Stepwise edits to a minibinder against Rhizobium HxsD

The starting design was an 86-residue minibinder modelled against HxsD, a His-Xaa-Ser system protein from Rhizobium. Its first strand paired with a strand of the target, while its first helix lay against the neighbouring target loop. All structures and binding outcomes described here came from computation, and none was measured.

Target sequence: MNKTTETEIRFDHSFLIQSLVMPLAAGTYRLTVDEERIEELSFAAYRILAAHLEIPSIETPSLKRQHLQVTRAEIDAALLKDQQAARSPAGEDHPSRERSSS

Starting design: MTEEEEKEFRKNIKKFFKKNIPKKDELVEFRIELPGGIVIELNIQRNLKKGEIPLAKIYNESPEGKKLKEKYKEILKEEMKEILNQ

Predicted complex (target, then binder):
Amino acid sequence: MNKTTETEIRFDHSFLIQSLVMPLAAGTYRLTVDEERIEELSFAAYRILAAHLEIPSIETPSLKRQHLQVTRAEIDAALLKDQQAARSPAGEDHPSRERSSS
Amino acid sequence: MTEEEEKEFRKNIKKFFKKNIPKKDELVEFRIELPGGIVIELNIQRNLKKGEIPLAKIYNESPEGKKLKEKYKEILKEEMKEILNQ
């Protein structure tokens, strides 16, 4: 059975999707994902048929909106980079990180 | 995870890959929901370079899921490796 879900994803910084030449502005974006349920398994599994990012962000006034075809992998990578950009380079709990001292 | 739970998961994930892994060079994405609040997102592409494993993200919504996450990750690597080498 096919289903479509719509979610909102937040970017705190500008981000780049591999299919674009230019970064997209920070903001909240609508993501639409079409899925197909895979039956006859002991767990729930879904095939991703398509994913579309609506641009520009919800906050941006626009006369025209586009639906950019994306992969979940692209979105997840961009979100990870966005989370890393919000933190200092030394900011994670990693005890083996070298520190300079004078 | 018990031996019986692991055995059942392996049986079903083999069935899943056999039916659903791409037959040609294309990227296919899947989402799998498992007990313990674990969600697996798989990105599978045939003809990946040797030594590369398809990207799999495993999400954990519960404290106990951390141990389950590592176990599922190991199983997925093994089963995907077998299927991709056929």
């Amino acid at each position: 059975m096919n289903k479509t879900t719509e979610t909102e994803i937040r970017f705190d910084h500008s981000f780049l999707i591999q299919s674009l030449v230019m970064p997209l502005a920070a903001g909240t974006y609508r993501l639409t994902v079409d899925e197909e349920r895979i039956e006859e398994l002991s767990f729930a599994a879904y095939r991703i048929l398509a994913a579309h990012l609506e641009i520009p962000s919800i906050e941006t006034p626009s006369l025209k909106r586009q639906h950019l075809q994306v992969t979940r992998a692209e979105i997840d990578a961009a979100l990870l980079k966005d989370q890393q950009a919000a933190r200092s380079p030394a900011g994670e709990d990693h005890p083996s990180r070298e520190r300079s001292s004078s | 995870m018990t031996e019986e739970e692991e055995k059942e998961f392996r049986k079903n994930i083999k069935k899943f890959f056999k039916k659903n892994i791409p037959k040609k060079d294309e990227l296919v994405e899947f989402r799998i929901e498992l007990p313990g609040g674990i969600v697996i997102e798989l990105n599978i592409q045939r003809n990946l370079k040797k030594g590369e494993i398809p990207l799999a993200k495993i999400y954990n919504e519960s404290p106990e899921g951390k141990k389950l996450k590592e176990k599922y990750k190991e199983i997925l690597k093994e089963e995907m490796k077998e299927i991709l080498n056929q």

Backbone hydrogen bonds joined binder Glu29, Arg31 and Glu33 to target Ile48, Tyr46 and Ala44, respectively. Binder Phe9, Ile32 and Leu34 gathered around Phe43 in the target loop, and binder Asn12, Lys15 and Lys19 made polar contacts along that loop. The binder's second strand reached a target helix carrying Arg72 and Asp76. Each step below was made on the current lead, initially this design, and compared with it.

The first step, E41R, left the ranking about the same and was not kept. On the binder's second strand, Glu41 had formed a salt bridge with target Arg72 while sitting near the similarly charged Asp76. Arginine reversed the arrangement, bridging to Asp76 and lying against Arg72, which gained a salt bridge from binder Glu61. One mix of attraction and repulsion appeared to have been traded for another.

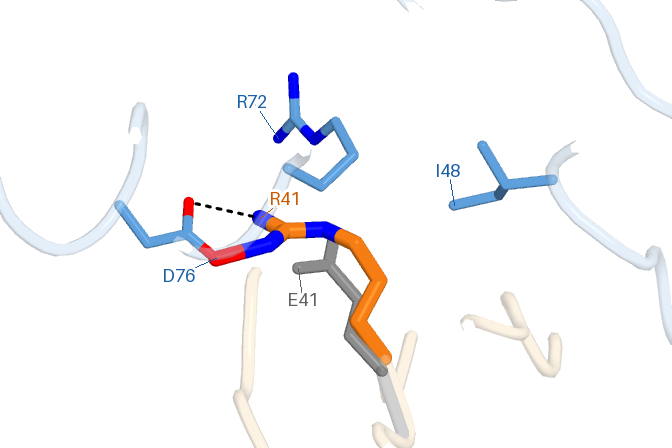
E41R beside target Ile48, Arg72 and Asp76, with the old side chain in gray, the new one in orange and target residues in blue. In every panel, a dashed line is a polar contact in that particular model; the text follows the consensus of the predictions, so the two can differ.

F16L was predicted to boost binding and became the current lead. In the binder's first helix, leucine touched the same nonpolar target residues as phenylalanine had: Ile38, Leu41 and Ala45. Nearby, binder Lys19 gained a hydrogen bond to the backbone of target Glu39, and binder Asn20 gained one to target Arg47, although binder Asn20 and Phe30 lost contact with target Ile38. The smaller side chain may have let the helix settle more favorably against the loop.

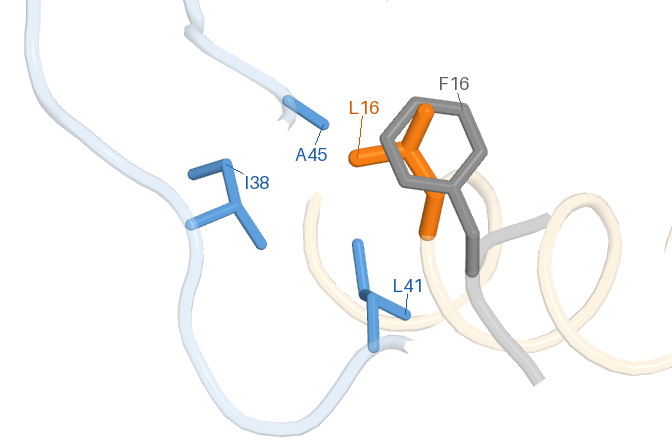
F16L with target Ile38, Leu41 and Ala45.

Combining E41R with I83V produced no clear change in rank, and the lead stayed as it was. Binder Arg41 again lay against target Arg72, this time forming its salt bridge with target Glu98. Position 83, in the binder's second helix, had no lasting target contact as isoleucine or valine.

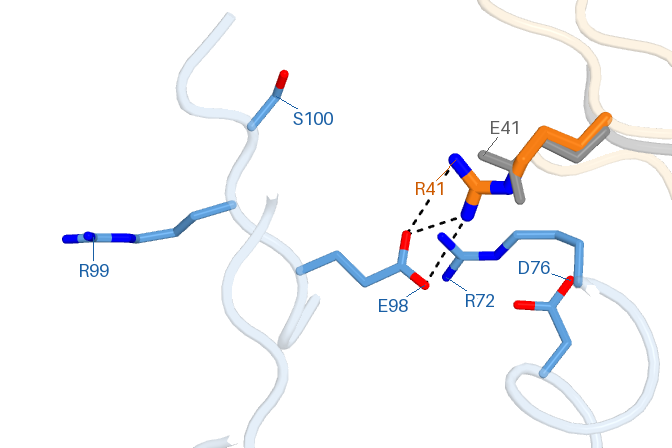
E41R with target Arg72, Asp76, Glu98, Arg99 and Ser100.

The pair E29Y and R31Y ranked far worse and was dropped. No reliable bound arrangement could be modelled. Besides pairing with the target strand, binder Glu29 had hydrogen-bonded to the backbone of target Arg72 and Ala73, and binder Arg31 had formed a salt bridge with target Glu35 and rested on Tyr46. Bulky, uncharged tyrosines probably could not reproduce these polar contacts, though the effects of the two edits could not be separated.

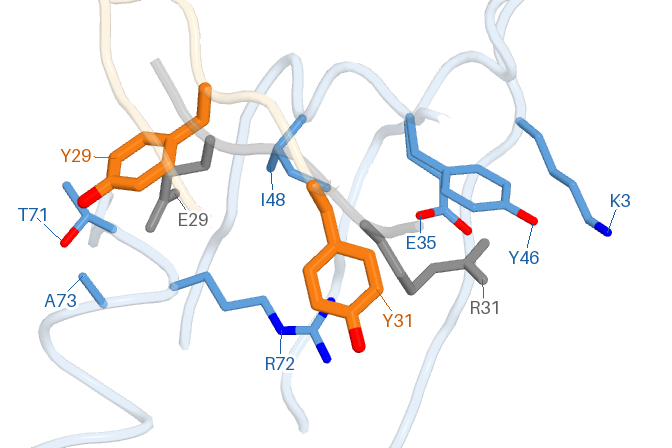
E29Y and R31Y with target Lys3, Glu35, Tyr46, Ile48, Thr71, Arg72 and Ala73.

I32Y was predicted to diminish binding sharply and was discarded, as it too left the placement of the binder uncertain. Ile32, on the binder's pairing strand, had sat against target Phe43. A larger side chain ending in a hydroxyl was probably a poor match for this nonpolar site.

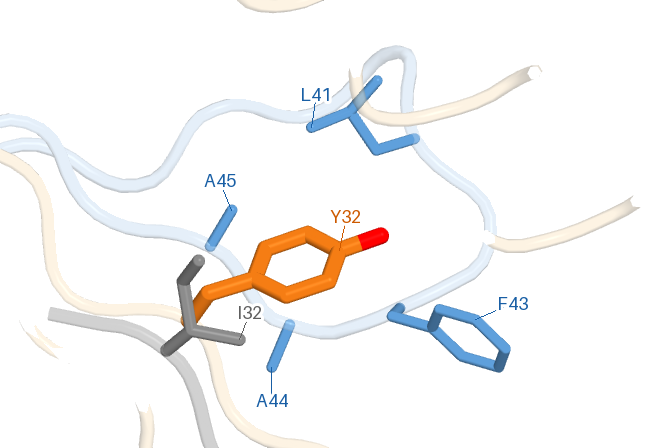
I32Y with target Leu41, Phe43, Ala44 and Ala45.

E41R together with L48G ranked better, and both edits were carried forward. Binder Arg41 bridged to target Asp76 while remaining against Arg72. Binder Pro54 also came into contact with Asp76, and binder Glu33 with target Ala44. Position 48, in a binder loop, stayed off the interface. Glycine may have eased the shape of that loop, but it was never tested alone and E41R had been neutral earlier, so the gain could be assigned only to the pair.

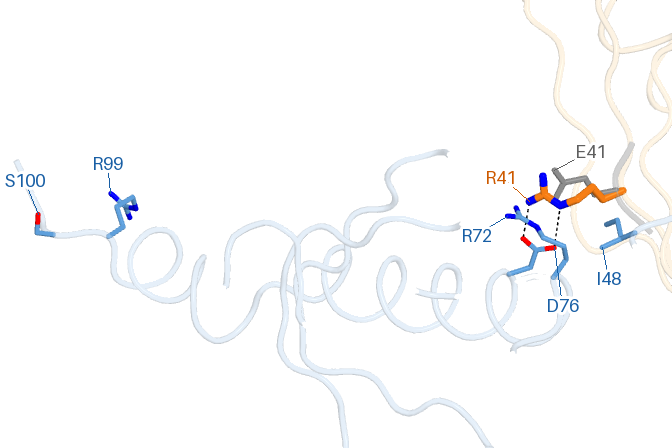
E41R with target Ile48, Arg72, Asp76, Arg99 and Ser100.

L27V with I32K ranked far worse and was not retained. The binder shifted on the target: its loop residue 27 moved from target Thr71 to a backbone pairing with target Ile48, and binder Lys32 did not maintain the contact with target Phe43. Binder Leu16 and Lys19 also lost their contacts with target Ala45 and Glu39, respectively. Lysine, like tyrosine before it, put a polar group at a nonpolar site, a plausible cause, although L27V may have contributed.

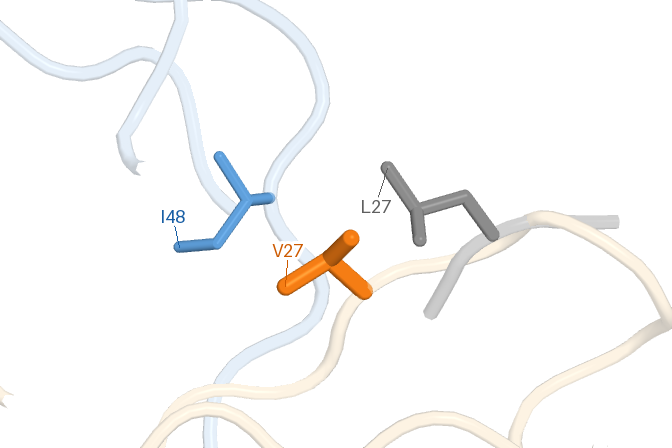
L27V with target Ile48, the old binder laid onto the new pose.

With V39I, predicted binding received a boost, and the variant became the current lead. Neither valine nor isoleucine at this site on the binder's second strand held a contact with the target. Nearby, however, binder Arg41 added a salt bridge to target Glu98. The extra methyl group may have improved packing within the binder and helped position that strand.

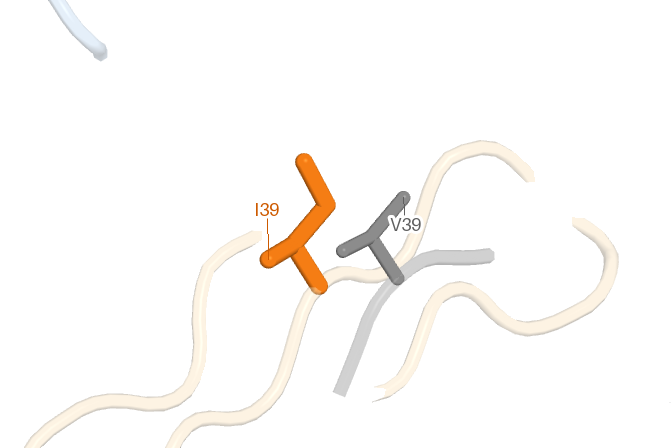
V39I, with no target residue near enough to be drawn.

I13F ranked far worse and was set aside. Ile13, in the binder's first helix, had rested against target Phe43, whereas phenylalanine only grazed it. Contacts of binder Leu16 with target Ala45 and of binder Pro54 with target Asp76 disappeared, and new ones formed with target Ile38 and Ala73. The ring was probably too bulky for the cluster around Phe43 and disturbed how the binder sat.

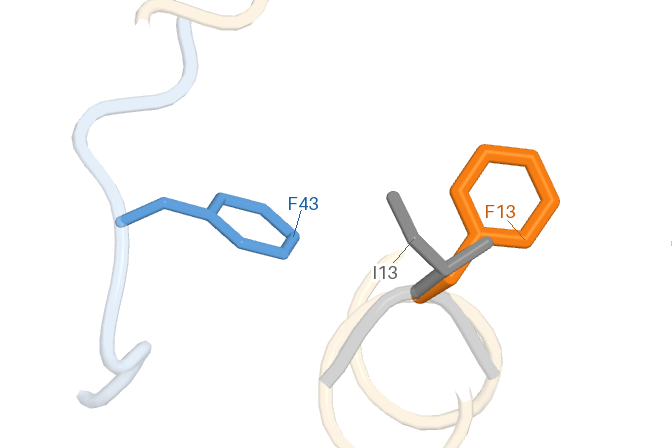
I13F with target Phe43.

Together, V28N and E74K were predicted to diminish binding greatly, and neither was kept. Val28, on the binder's pairing strand, had lain against target Arg47, but asparagine did not, and the salt bridge from binder Glu26 to Arg47 was lost too. Valine favors strands and can cover the nonpolar stem of an arginine, roles that suit asparagine less well. Position 74, in the binder's second helix, made no persistent target contact, but an effect of its charge reversal could not be excluded.

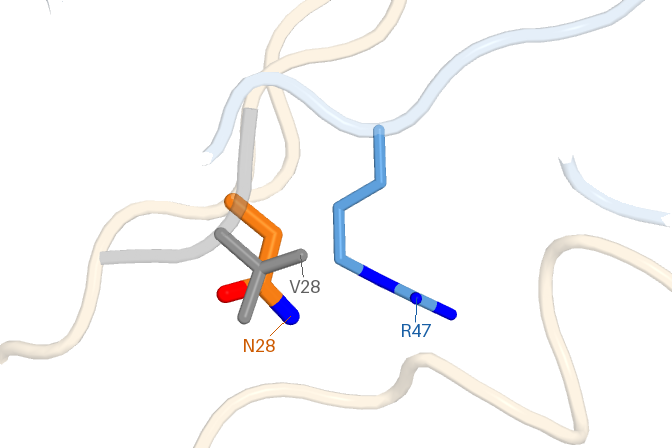
V28N with target Arg47.

E29A ranked far worse, gave no dependable model of the complex and was rejected. Alanine could in principle keep the backbone pairing with target Ile48, but it lacked the reach and the carboxylate with which binder Glu29 met target Thr71, Arg72 and Ala73. Taken with the earlier tyrosine variant, this suggested that the glutamate side chain itself helped anchor the strand.

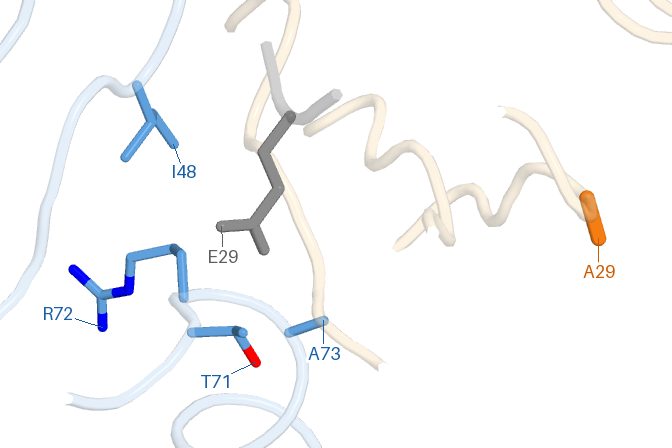
E29A with target Ile48, Thr71, Arg72 and Ala73, the variant laid onto the earlier design's pose.

The charge reversal K69E was predicted to diminish binding substantially, leaving the lead unchanged. Lys69, in the binder's second helix, had formed a salt bridge with target Glu92, and glutamate made no lasting contact. The bridge from binder Arg41 to target Glu98 also went, as did the contacts of binder Leu16 with target Ala45 and binder Pro54 with target Asp76. A negative charge was probably unsuited to this acidic stretch of the target.

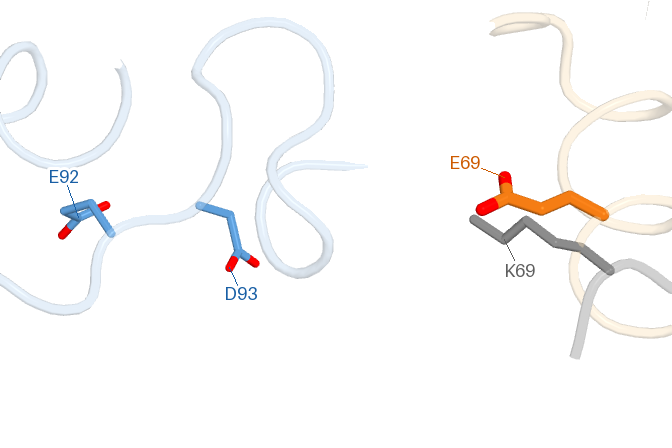
K69E with target Glu92 and Asp93.

D25G ranked worse and was not adopted. This binder loop position had no consistent target contact before or after, and the only loss was between binder Pro54 and target Asp76. Glycine might have loosened the approach to the pairing strand, but the contacts did not establish a cause.

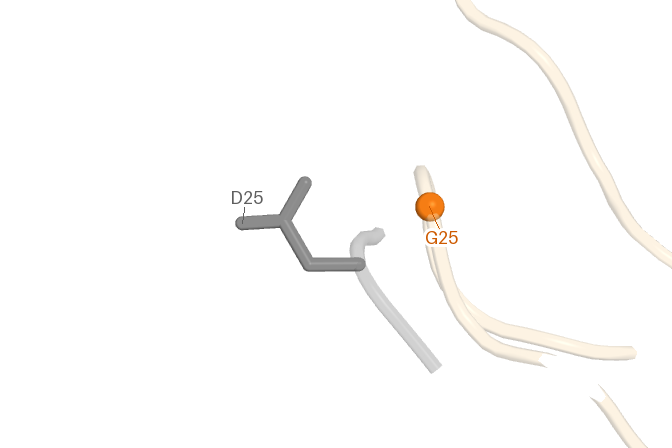
D25G, with no target residue near enough to be drawn.

L55V ranked far below the current lead and was dropped. Leu55, on the binder's fourth strand, had only brushed target Asp76, and valine lost even that. Binder Pro54 also left Asp76, and binder Leu16 left target Ala45. So marginal a contact was unlikely to account for the drop, and leucine may instead have supported the binder's own packing.

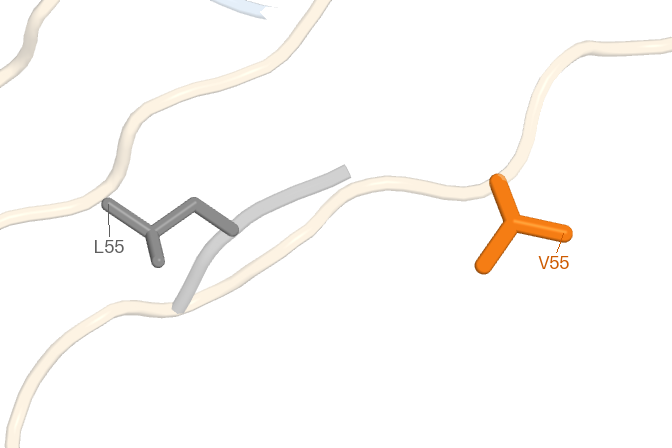
L55V, the old binder laid onto the new pose, with no target residue near enough to be drawn.

K73D was predicted to diminish binding and was not kept. Neither side chain at this site in the binder's second helix engaged the target consistently, though binder Pro54 again lost target Asp76. Negative charge in the vicinity of target Glu92 may have been unfavorable, as inferred for K69E, but no direct contact showed this.

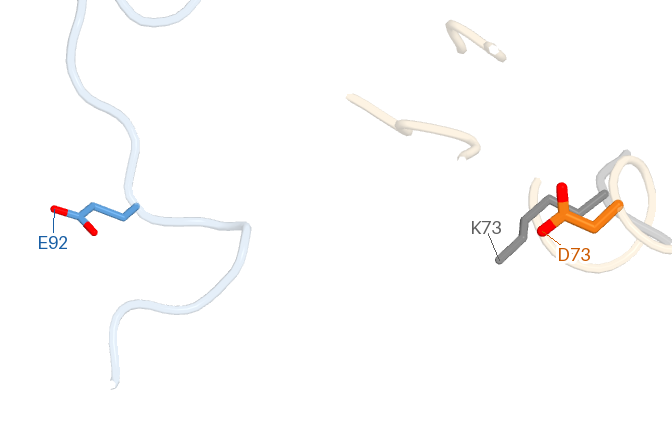
K73D with target Glu92.

L55F also ranked worse, and leucine was retained. Like leucine, phenylalanine at this binder position made only glancing contact with target Asp76, so the contacts offered no explanation. With both a smaller and a larger replacement ranking lower, leucine's size and shape probably suited the binder's own structure.

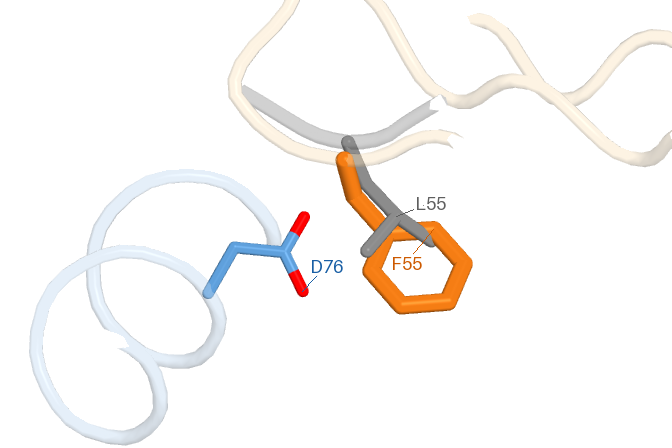
L55F with target Asp76.

K15E combined with A56L ranked far worse and was discarded. Lys15, in the binder's first helix, had hydrogen-bonded to the backbone of target Glu40 and lain against target Leu41. Glutamate lost the bond, scarcely reached Leu41 and brought negative charge toward an acidic loop. On the binder's fourth strand, leucine lost the faint contacts that Ala56 had made with target Glu92 and Asp93. Either edit could have been responsible.

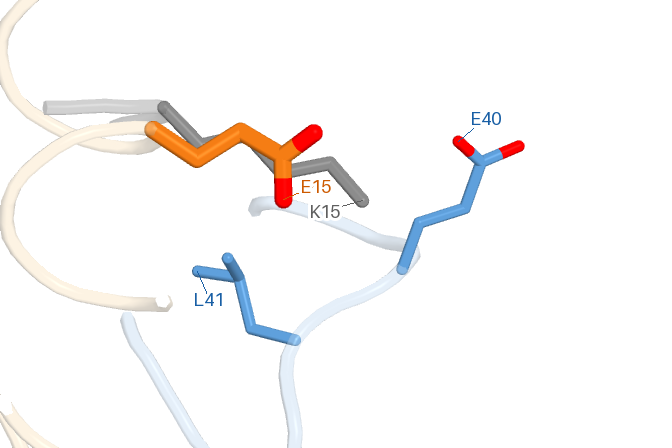
K15E with target Glu40 and Leu41.

The best design overall carried F16L, V39I, E41R and L48G. It ranked far better than the start, and its interface was predicted with confidence.

Final design: MTEEEEKEFRKNIKKLFKKNIPKKDELVEFRIELPGGIIIRLNIQRNGKKGEIPLAKIYNESPEGKKLKEKYKEILKEEMKEILNQ

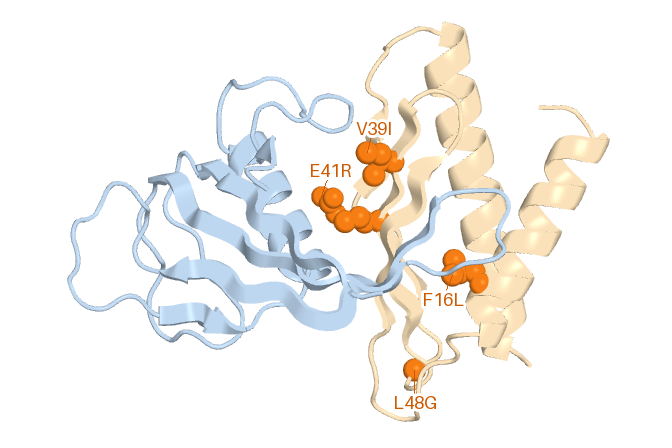
The whole final complex, with the target in pale blue, the binder in pale orange and side chains that differ from the start as orange spheres.

The predictions favored a binder that paired its first strand with target Ala44, Tyr46 and Ile48, with glutamate at binder position 29 reaching the backbone of target Arg72 and Ala73. The best design also kept its own Arg31 facing target Glu35 and its Val28 against target Arg47, although these were changed only in paired edits. Around the nonpolar patch of target Ile38, Leu41, Phe43 and Ala45, the models preferred moderately sized aliphatic side chains: isoleucine at binder positions 13 and 32 and leucine at 16. Aromatic rings at those three positions, and polar groups at 32, were disfavored.

Along the target's acidic stretches, the predictions favored keeping binder Lys69 opposite target Glu92, and probably Lys15 by target Glu40, and avoiding new negative charge at binder positions 69 and 73. Binder Arg41 reached target Asp76 and Glu98 but ranked better only in company with Gly48. Binder positions with little or no target contact also mattered, with the models preferring Asp25, Ile39 and Leu55 to the alternatives tried.